Designing a minibinder for a LysR family regulatory protein

The target is a LysR family regulatory protein from Streptomycetaceae, possibly one domain of it, and the binder is a 69-residue miniprotein. Every structure and change in binding described here is computed, not measured.

Target sequence: MERIELEAFVAVAEELHFGRAAARLHRGQPTVSDAVRRLESSLGGRLFHRTSRRVSLTDLGEALLPDAHAALAQLRRFQQRGRSLAAGDRARTTLVVAHAEYTGHQLLLRCLPQLRERFPDVTIVPEAMPTTAQLPALRAETIGLGIG

Starting design: GEEVFVKPSKDAEIILELLKAMKEEGLDINLQVIDPNAESIEDGILEKINLKDATEEDFKIVEKFLKSN

Backbone model:
């Protein structure tokens, strides 16, 4: 399973349109379609219903979307931690804060100056994540706090 | 108001300070302390507090839940 496969799944699930998902990912539509197809093959089930007119999630797709968000968040956390350690920073605590809506992101940004002053060694990482994905992510400890 | 979800965590002190910052900004936040093992958010609510109205005692209660385990 490849990162592009999860990214394609999430993008198509949010856009409900392969062309818009491809544009969002800065990829060709065949690449996104192939990535979704490979993921479906490896799972043994369809994630999308596709007609000539519409794309929608299957029950499997709906059930796995929160898990896909959590997996991608963990990969990004690995990269961020690796860059911090490679730069010679002392060991730091990372707090991932999920937000489902633009207003939640704005709320977090308003609070950051106080946190940076009080906890200069903590990295606060915003992560876009629908409310339905936040409980699985809290359970997996890939986020520390969710804004629904 | 915004819904905010937290669970007991090793990062309890940092989470608590973020919640206090949200209150200090005057934000209308409905805080829910969640059992991460519950099947749904509604089934797993351990504590529910509106931060706008929260007292210092309410934050002591939240701290206790966040540090629990």
């Amino acid at each position: 399973m490849e990162r592009i496969e999860l990214e394609a799944f999430v993008a198509v699930a949010e856009e409900l349109h392969f062309g818009r998902a491809a544009a969002r990912l800065h990829r060709g539509q065949p690449t996104v379609s192939d990535a979704v197809r490979r993921l479906e093959s490896s799972l043994g089930g369809r994630l999308f219903h596709r007609t000539s007119r519409r794309v929608s999630l299957t029950d499997l797709g709906e059930a796995l979307l929160p898990d896909a968000h959590a997996a991608l968040a963990q990969l990004r956390r690995f990269q961020q931690r690796g860059r911090s350690l490679a730069a010679g920073d002392r060991a730091r605590t990372t707090l991932v804060v999920a937000h489902a809506e633009y207003t939640g992101h704005q709320l977090l940004l308003r609070c950051l100056p106080q946190l940076r002053e009080r906890f200069p060694d903590v990295t606060i990482v915003p992560e876009a994540m629908p409310t339905t994905a936040q409980l699985p992510a809290l359970r997996a400890e890939t986020i520390g706090l969710g804004i629904g | 108001g915004e819904e905010v979800f937290v669970k007991p965590s090793k990062d309890a002190e940092i989470i608590l300070e973020l919640l206090k910052a949200m209150k200090e900004e005057g934000l209308d936040i409905n805080l829910q302390v969640i059992d991460p093992n519950a099947e749904s958010i509604e089934d797993g609510i351990l504590e529910k507090i509106n931060l706008k109205d929260a007292t210092e005692e309410d934050f002591k209660i939240v701290e206790k839940f966040l540090k629990s385990n």

The binder's first strand pairs with a target strand, forming backbone hydrogen bonds from E3 to G148 and from F5 to G146. Its first helix lays I14, I15, L18 and M22 against a largely hydrophobic surface that includes the target's L95, L107, C111, L115 and F119. Around the edges, binder K7, E17 and E25 form salt bridges with target E141, R118 and R110, respectively, and the loop carrying P36 and A38 meets target R139.

Each step makes substitutions in the parent sequence, the best design so far, and is compared with it. Substituted residues always belong to the binder.

Step 1. L19K and A38E are made together. L19, in the first helix, grazes target L145, while the backbone of A38 hydrogen-bonds to target R139. In complex with the target, this variant is predicted to lose a great deal of affinity and is discarded. It cannot be placed reliably, so there are no new contacts to interpret. A charge beside hydrophobic L145 may be costly, but either substitution could be responsible.

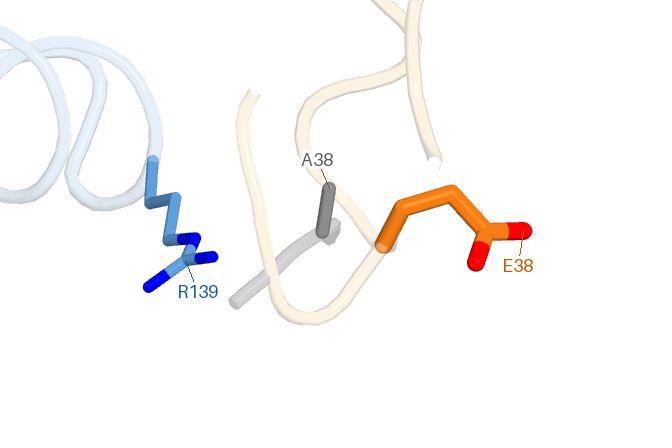
A38E beside target R139, with the old side chain in gray, the new one in orange and the target in blue. Throughout, dashed lines are the polar contacts of just the one model drawn; some don't hold up in repeat predictions, and the text doesn't count them.

Step 2. A38S alone revisits the loop residue whose backbone bonds to target R139. Carrying it, the binder is predicted to bind about as well as the parent sequence, which stays. Serine keeps the same bond, and a backbone contact probably has little use for an added hydroxyl.

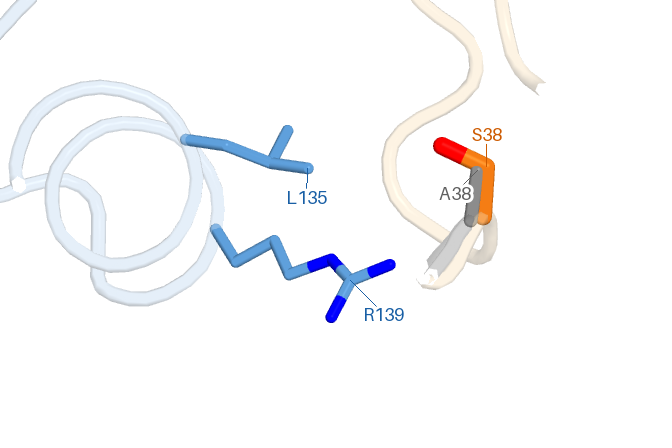
A38S with target L135 and R139.

Step 3. E2D and F5H both alter the first strand. E2 hydrogen-bonds to target T103 and rests against L107, while F5 lies against target T131 and G148 and pairs with G146. The pair is dropped, as modelled binding is worse. The shorter D2 only brushes T103 and loses L107. H5 keeps the strand pairing but trades its packing for a hydrogen bond to target Q134. Lost nonpolar contact at either position could explain the decline.

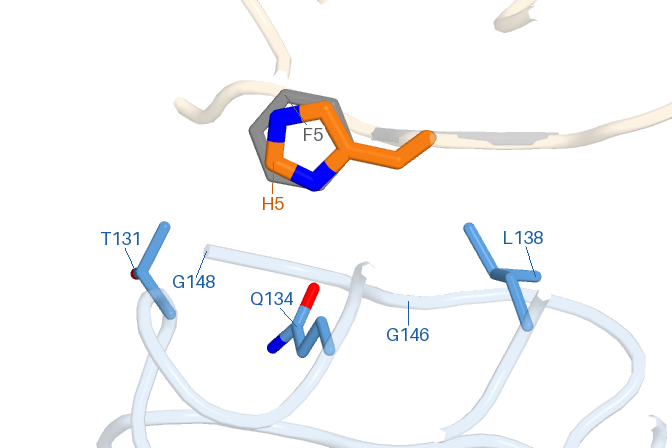
F5H among target T131, Q134, L138, G146 and G148.

Step 4. K48R changes a residue in the third strand that has no lasting contact with the target. The substitution is computed to be affinity-neutral and is not kept. Arginine makes no steady contact either, as one might expect of a like-for-like charge away from the interface.

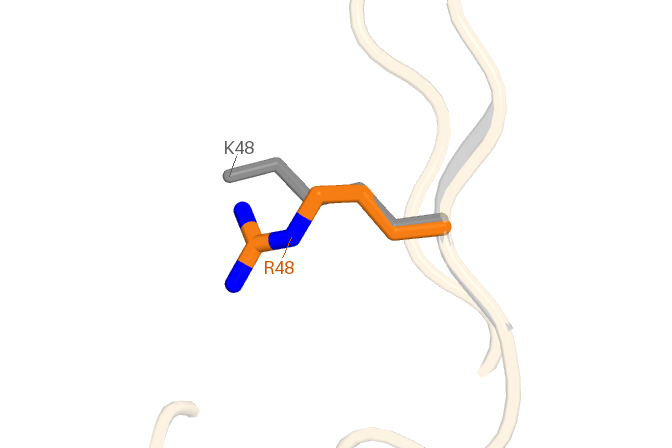
K48R, with no target residue close enough to draw.

Step 5. K7A and D11K change the loop between the first strand and helix. K7 lies against target L138 and forms a salt bridge with E141, while D11 skims target T93 and L95. With both substitutions, the binder is predicted to be stronger, and it becomes the parent sequence. A7 gives up the salt bridge and only grazes L138, but K11 hydrogen-bonds to the backbone of target T94 and packs against L95. The helix contacts also shift: I14 gains target L95 and I15 gains G144, while E13 and I14 lose F119 and L18 loses C111. Lysine's long nonpolar stem and terminal hydrogen-bond donor plausibly suit this spot better than aspartate, though the credit belongs to the pair.

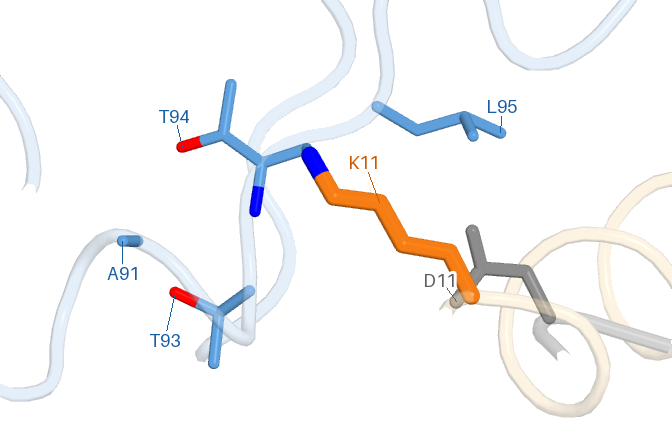
D11K beside target A91, T93, T94 and L95.

Step 6. E24K reverses the charge of a helix residue that touches target Q114 and forms a salt bridge with R118. The prediction is no gain and no loss, so the parent stands. K24 loses the bridge and scarcely reaches Q114, while binder I14 regains target F119, and L18 and A21 meet C111. The bridge may be worth little, or the extra packing may offset its loss.

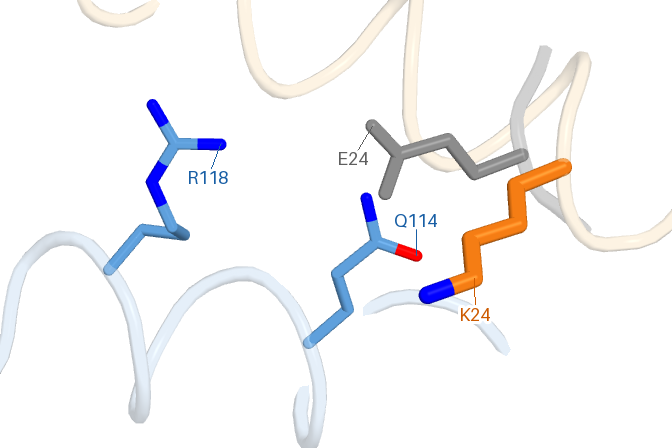
E24K near target Q114 and R118.

Step 7. A7K restores the original lysine, and N37K adds another in a separate loop. In the parent, A7 lightly touches target L138 and N37 lightly touches R139. The combination is predicted to reduce affinity and is rejected. K7 recovers its salt bridge to target E141, but K37 makes no steady contact. Binder K11 slips from target L95 to T93, I15 loses G144 and E24 loses its bridge to R118, although I14 and L18 gain packing. K7 may unsettle its loop, or K37 may be repelled by R139. Either way, restoring a salt bridge does not guarantee a better design.

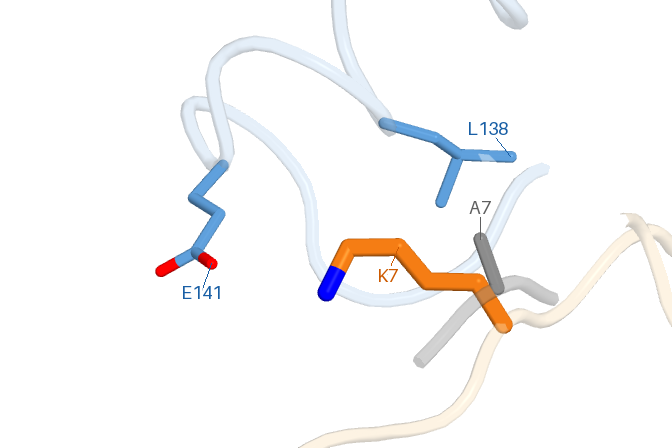
A7K with target L138 and E141.

Step 8. F5S removes the aromatic ring that sits against target T131 and G148. The binder's expected affinity is much the same as the parent's, and F5 stays. Serine loses the packing but keeps the backbone bond to G146, suggesting that strand pairing matters more here than the side chain. This casts suspicion on E2D in step 3, without clearing histidine.

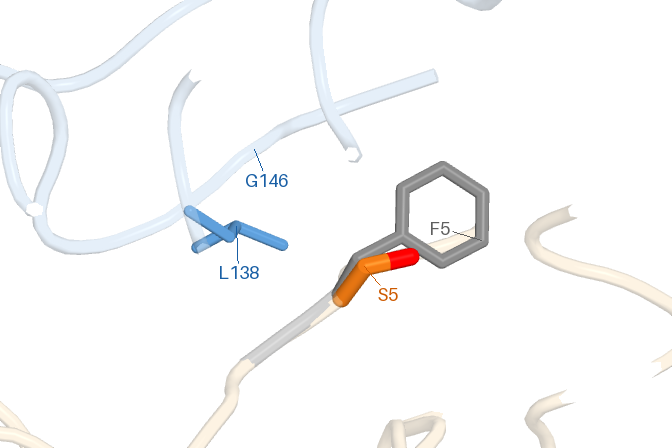
F5S near target L138 and G146, with the old binder laid onto the new pose.

Step 9. A21T is combined with E39M. A21, in the helix, contacts target L115, and the loop residue E39 grazes target L135. Modelled binding neither rises nor falls appreciably, so neither is kept. T21 sits against target C111 and Q114 instead, and M39 still only brushes L135. Binder A7, K11 and L18 pick up contacts too, but the contacts do not explain why these bring no benefit.

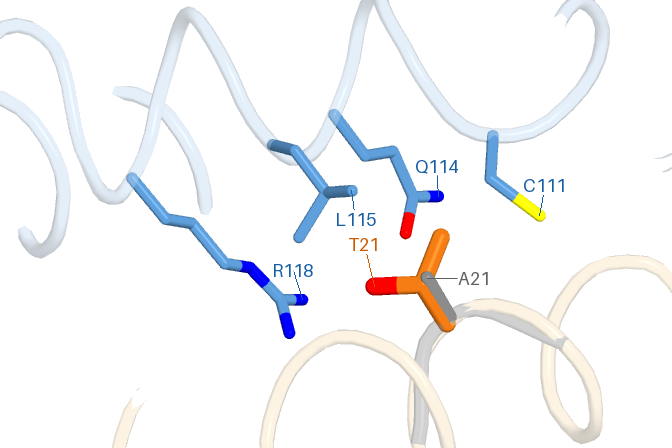
A21T among target C111, Q114, L115 and R118, with the old binder laid onto the new pose.

Step 10. F5L puts an aliphatic side chain in place of the ring beside target T131 and G148. The change is predicted to be affinity-neutral, leaving the parent in place. Like serine, leucine loses that packing and retains the bond to G146, while binder A7 settles against target L138. Position 5 again appears to contribute mainly through its backbone.

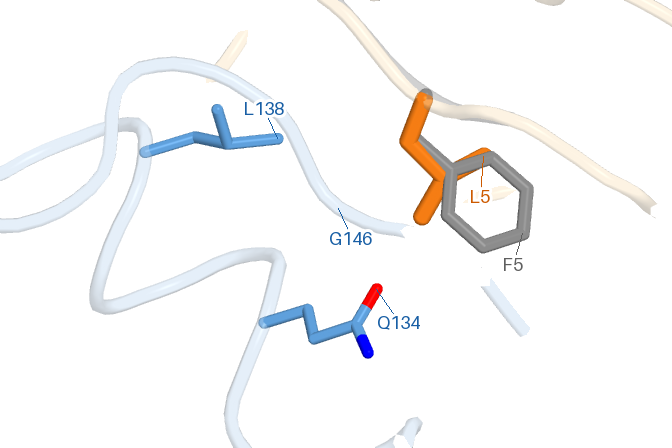
F5L near target Q134, L138 and G146, with the old binder laid onto the new pose.

Step 11. P36E replaces a loop proline that rests against target R139 and bonds to it through the backbone. Carrying it, the binder is computed to be no different in strength from the parent, which is retained. E36 preserves both interactions, and binder S9 gains a hydrogen bond to target E141. No salt bridge to R139 appears, which may be why the complementary charge adds nothing.

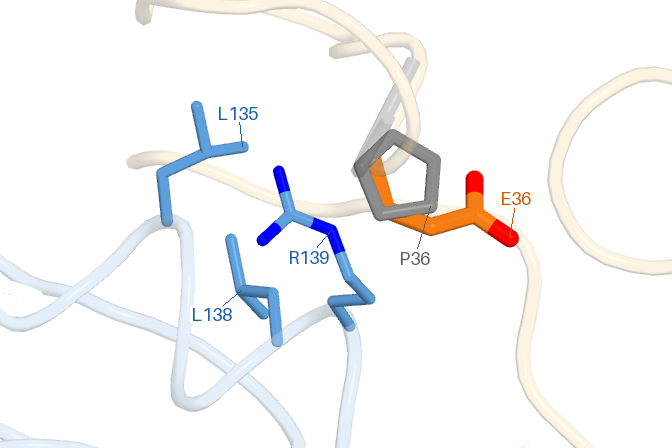
P36E with target L135, L138 and R139.

Step 12. K11T and I15T are tried together. K11 bonds to the backbone of target T94, both residues contact L95, and I15 also meets G144. Predicted binding holds level, and the pair is set aside. T11 keeps only glancing contacts, but T15 hydrogen-bonds to the backbone of G144 and packs against target L145. Binder A7, S9 and L18 also gain contacts. These may compensate, so K11's bond is evidently not indispensable in this context.

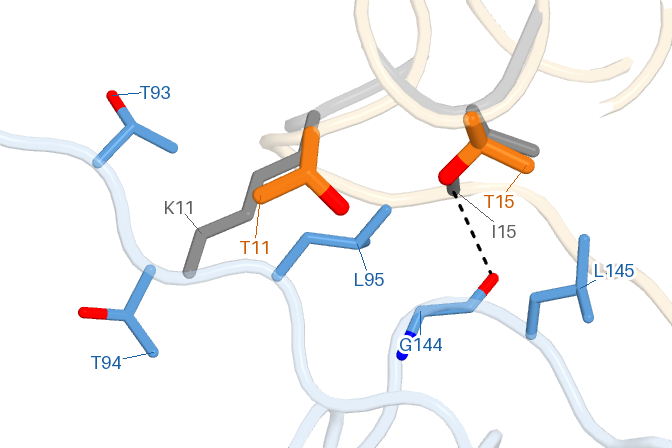
K11T and I15T with target T93, T94, L95, G144 and L145, the old binder laid onto the new pose.

Step 13. I15F and L19F put two aromatic rings on the helix, where I15 contacts target L95 and G144 and L19 contacts L145. Together they are predicted to lower affinity and are discarded. F15 keeps its neighbours and adds L145, but F19 hardly touches L145, and binder K11 and I14 both lose L95. The extra bulk probably disturbs how the helix sits, though the rings are not tested separately.

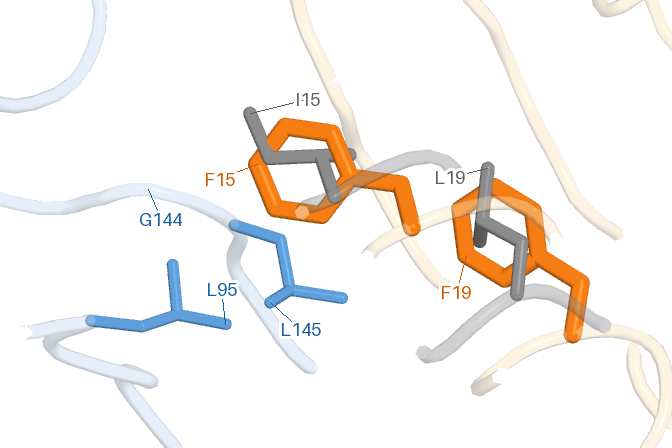
I15F and L19F against target L95, G144 and L145.

Step 14. V4T and V6I alter two strand residues that lie against target L145, with V4 also reaching I147. The resulting binder is expected to match the parent in affinity, so the valines stay. Both new residues contact L145, although T4 loses I147, binder L18 loses L145 and A21 gains target Q114. Threonine and isoleucine are β-branched like valine, which probably helps preserve the strand.

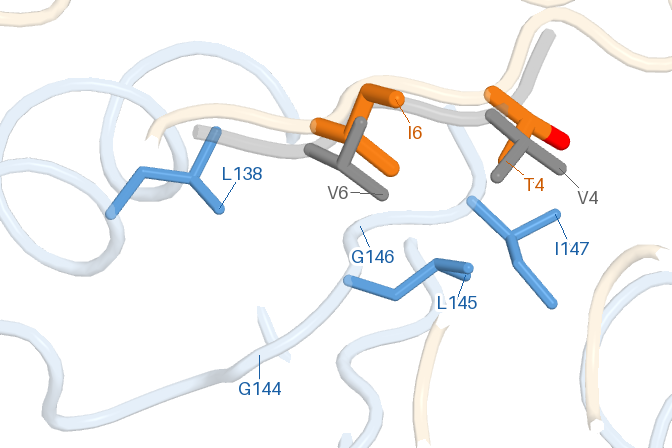
V4T and V6I beside target L138 and the stretch from G144 to G148's neighbour I147.

Step 15. E2I replaces the glutamate that hydrogen-bonds to target T103 and leans on L107. Modelled binding is better, and the substitution joins K7A and D11K in the parent sequence. I2 gives up the hydrogen bond and packs against both residues. Along the helix, I14 regains target F119 and E17 adds contacts with Q114 and R118, while E24 loses its salt bridge and binder L27 leaves L107. This patch seems to prefer a nonpolar, strand-favoring side chain to a charge, consistent with the decline when the short, charged D2 was present.

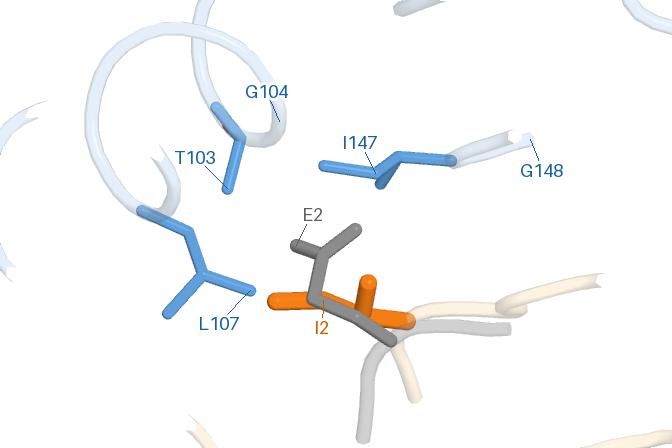
E2I among target T103, G104, L107, I147 and G148.

Step 16. L19Y changes just the helix leucine that rests on target L145. It is predicted to reduce affinity sharply and is rejected. Y19 has no lasting target contact, and binder E17 loses its hydrogen bond to target Q114. Leucine may fit the space between the helix and L145, or support the binder's own fold, in a way that bulkier or charged residues cannot. That would also fit the losses with K19 and F19, although only tyrosine is tested alone.

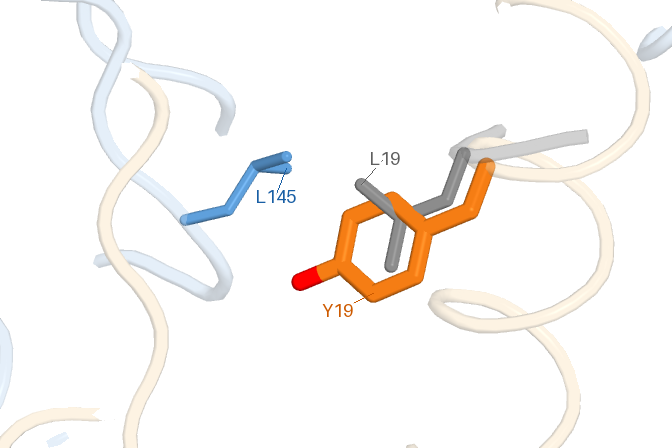
L19Y beside target L145.

Step 17. E39A trims a loop residue that skims target L135 and R139. With it, the binder is predicted to be about as strong as the parent, which carries on unchanged. A39 still brushes L135. Like methionine earlier, it suggests that this peripheral position contributes little.

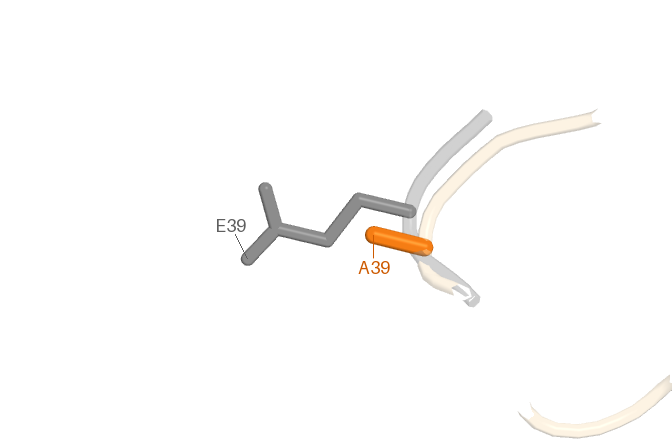
E39A, with no target residue near enough to draw.

Step 18. E17H replaces a helix residue that hydrogen-bonds to target Q114, forms a salt bridge with R118 and packs against R118 and F119. Computed binding shows no real gain or loss, and E17 remains. Histidine keeps the packing but loses both polar links, and binder I14 loses target L95. Binder E13 now bridges to R118 and E24 bonds to Q114, so neighbouring glutamates may be covering for E17.

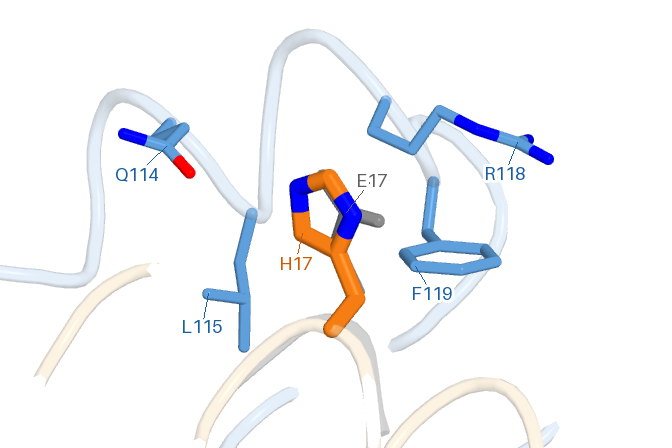
E17H with target Q114, L115, R118 and F119.

Step 19. A7E and E17M are combined. A7 lies against target L138, and E17 engages target Q114, R118 and F119. The variant is predicted to have lower affinity and is not kept. E7 still meets L138, while M17 packs against L115, R118 and F119 without polar links. E24 again bonds to Q114, but no replacement bridge to R118 appears, and binder I15 and P36 lose packing against G144 and R139. The unpaired arginine could be the cost, as could repulsion between E7 and target E141.

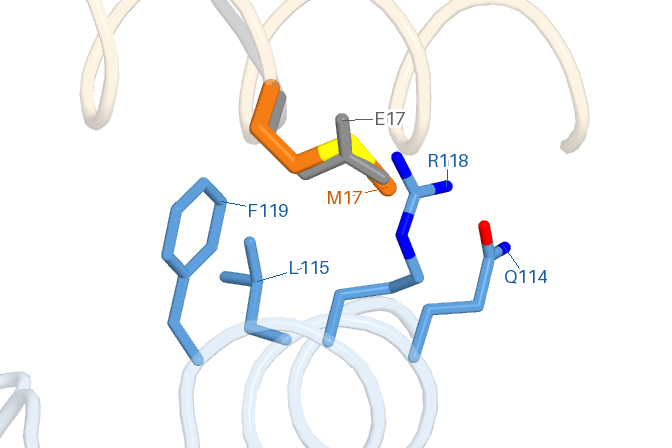
E17M with target Q114, L115, R118 and F119.

The best design is the parent sequence from step 15, carrying E2I, K7A and D11K. It is predicted to bind far better than the starting design, with a confidently modelled interface.

Final design: GIEVFVAPSKKAEIILELLKAMKEEGLDINLQVIDPNAESIEDGILEKINLKDATEEDFKIVEKFLKSN

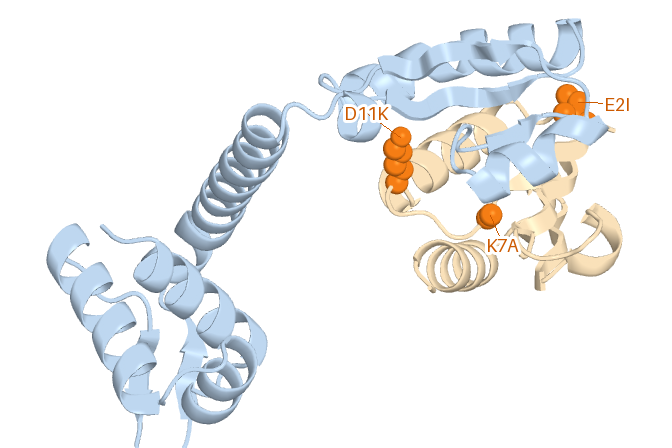
The whole final complex, with the target in pale blue, the binder in pale orange and the side chains that differ from the start as orange spheres.

The predictions favor a binder that pairs its first strand with target G146 and G148 and covers the adjoining hydrophobic surface. Position 2 does best with nonpolar isoleucine against target T103 and L107. Positions 4 and 6 accept β-branched residues beside L145, and position 5 tolerates varied side chains with its backbone bond intact. In the following loop, the favored pair is a small A7 with K11 reaching target T94 and L95.

On the helix, I14, L18 and M22 supply hydrophobic packing, and E25 pairs with target R110, though none is varied here. Position 15 accepts isoleucine or, alongside T11, threonine. Position 19 should stay leucine, and an acidic residue within reach of target R118 appears useful. The loop at 36 to 39 holds target R139 mainly through its backbone and gains nothing from the side chains tried.

The predictions argue against aromatic or charged residues at 19, most firmly tyrosine. On evidence from paired substitutions only, they also discourage aspartate at 2 and a charge at 7. An added salt bridge or hydrogen bond is no assurance of stronger predicted binding, since both improving steps give one up.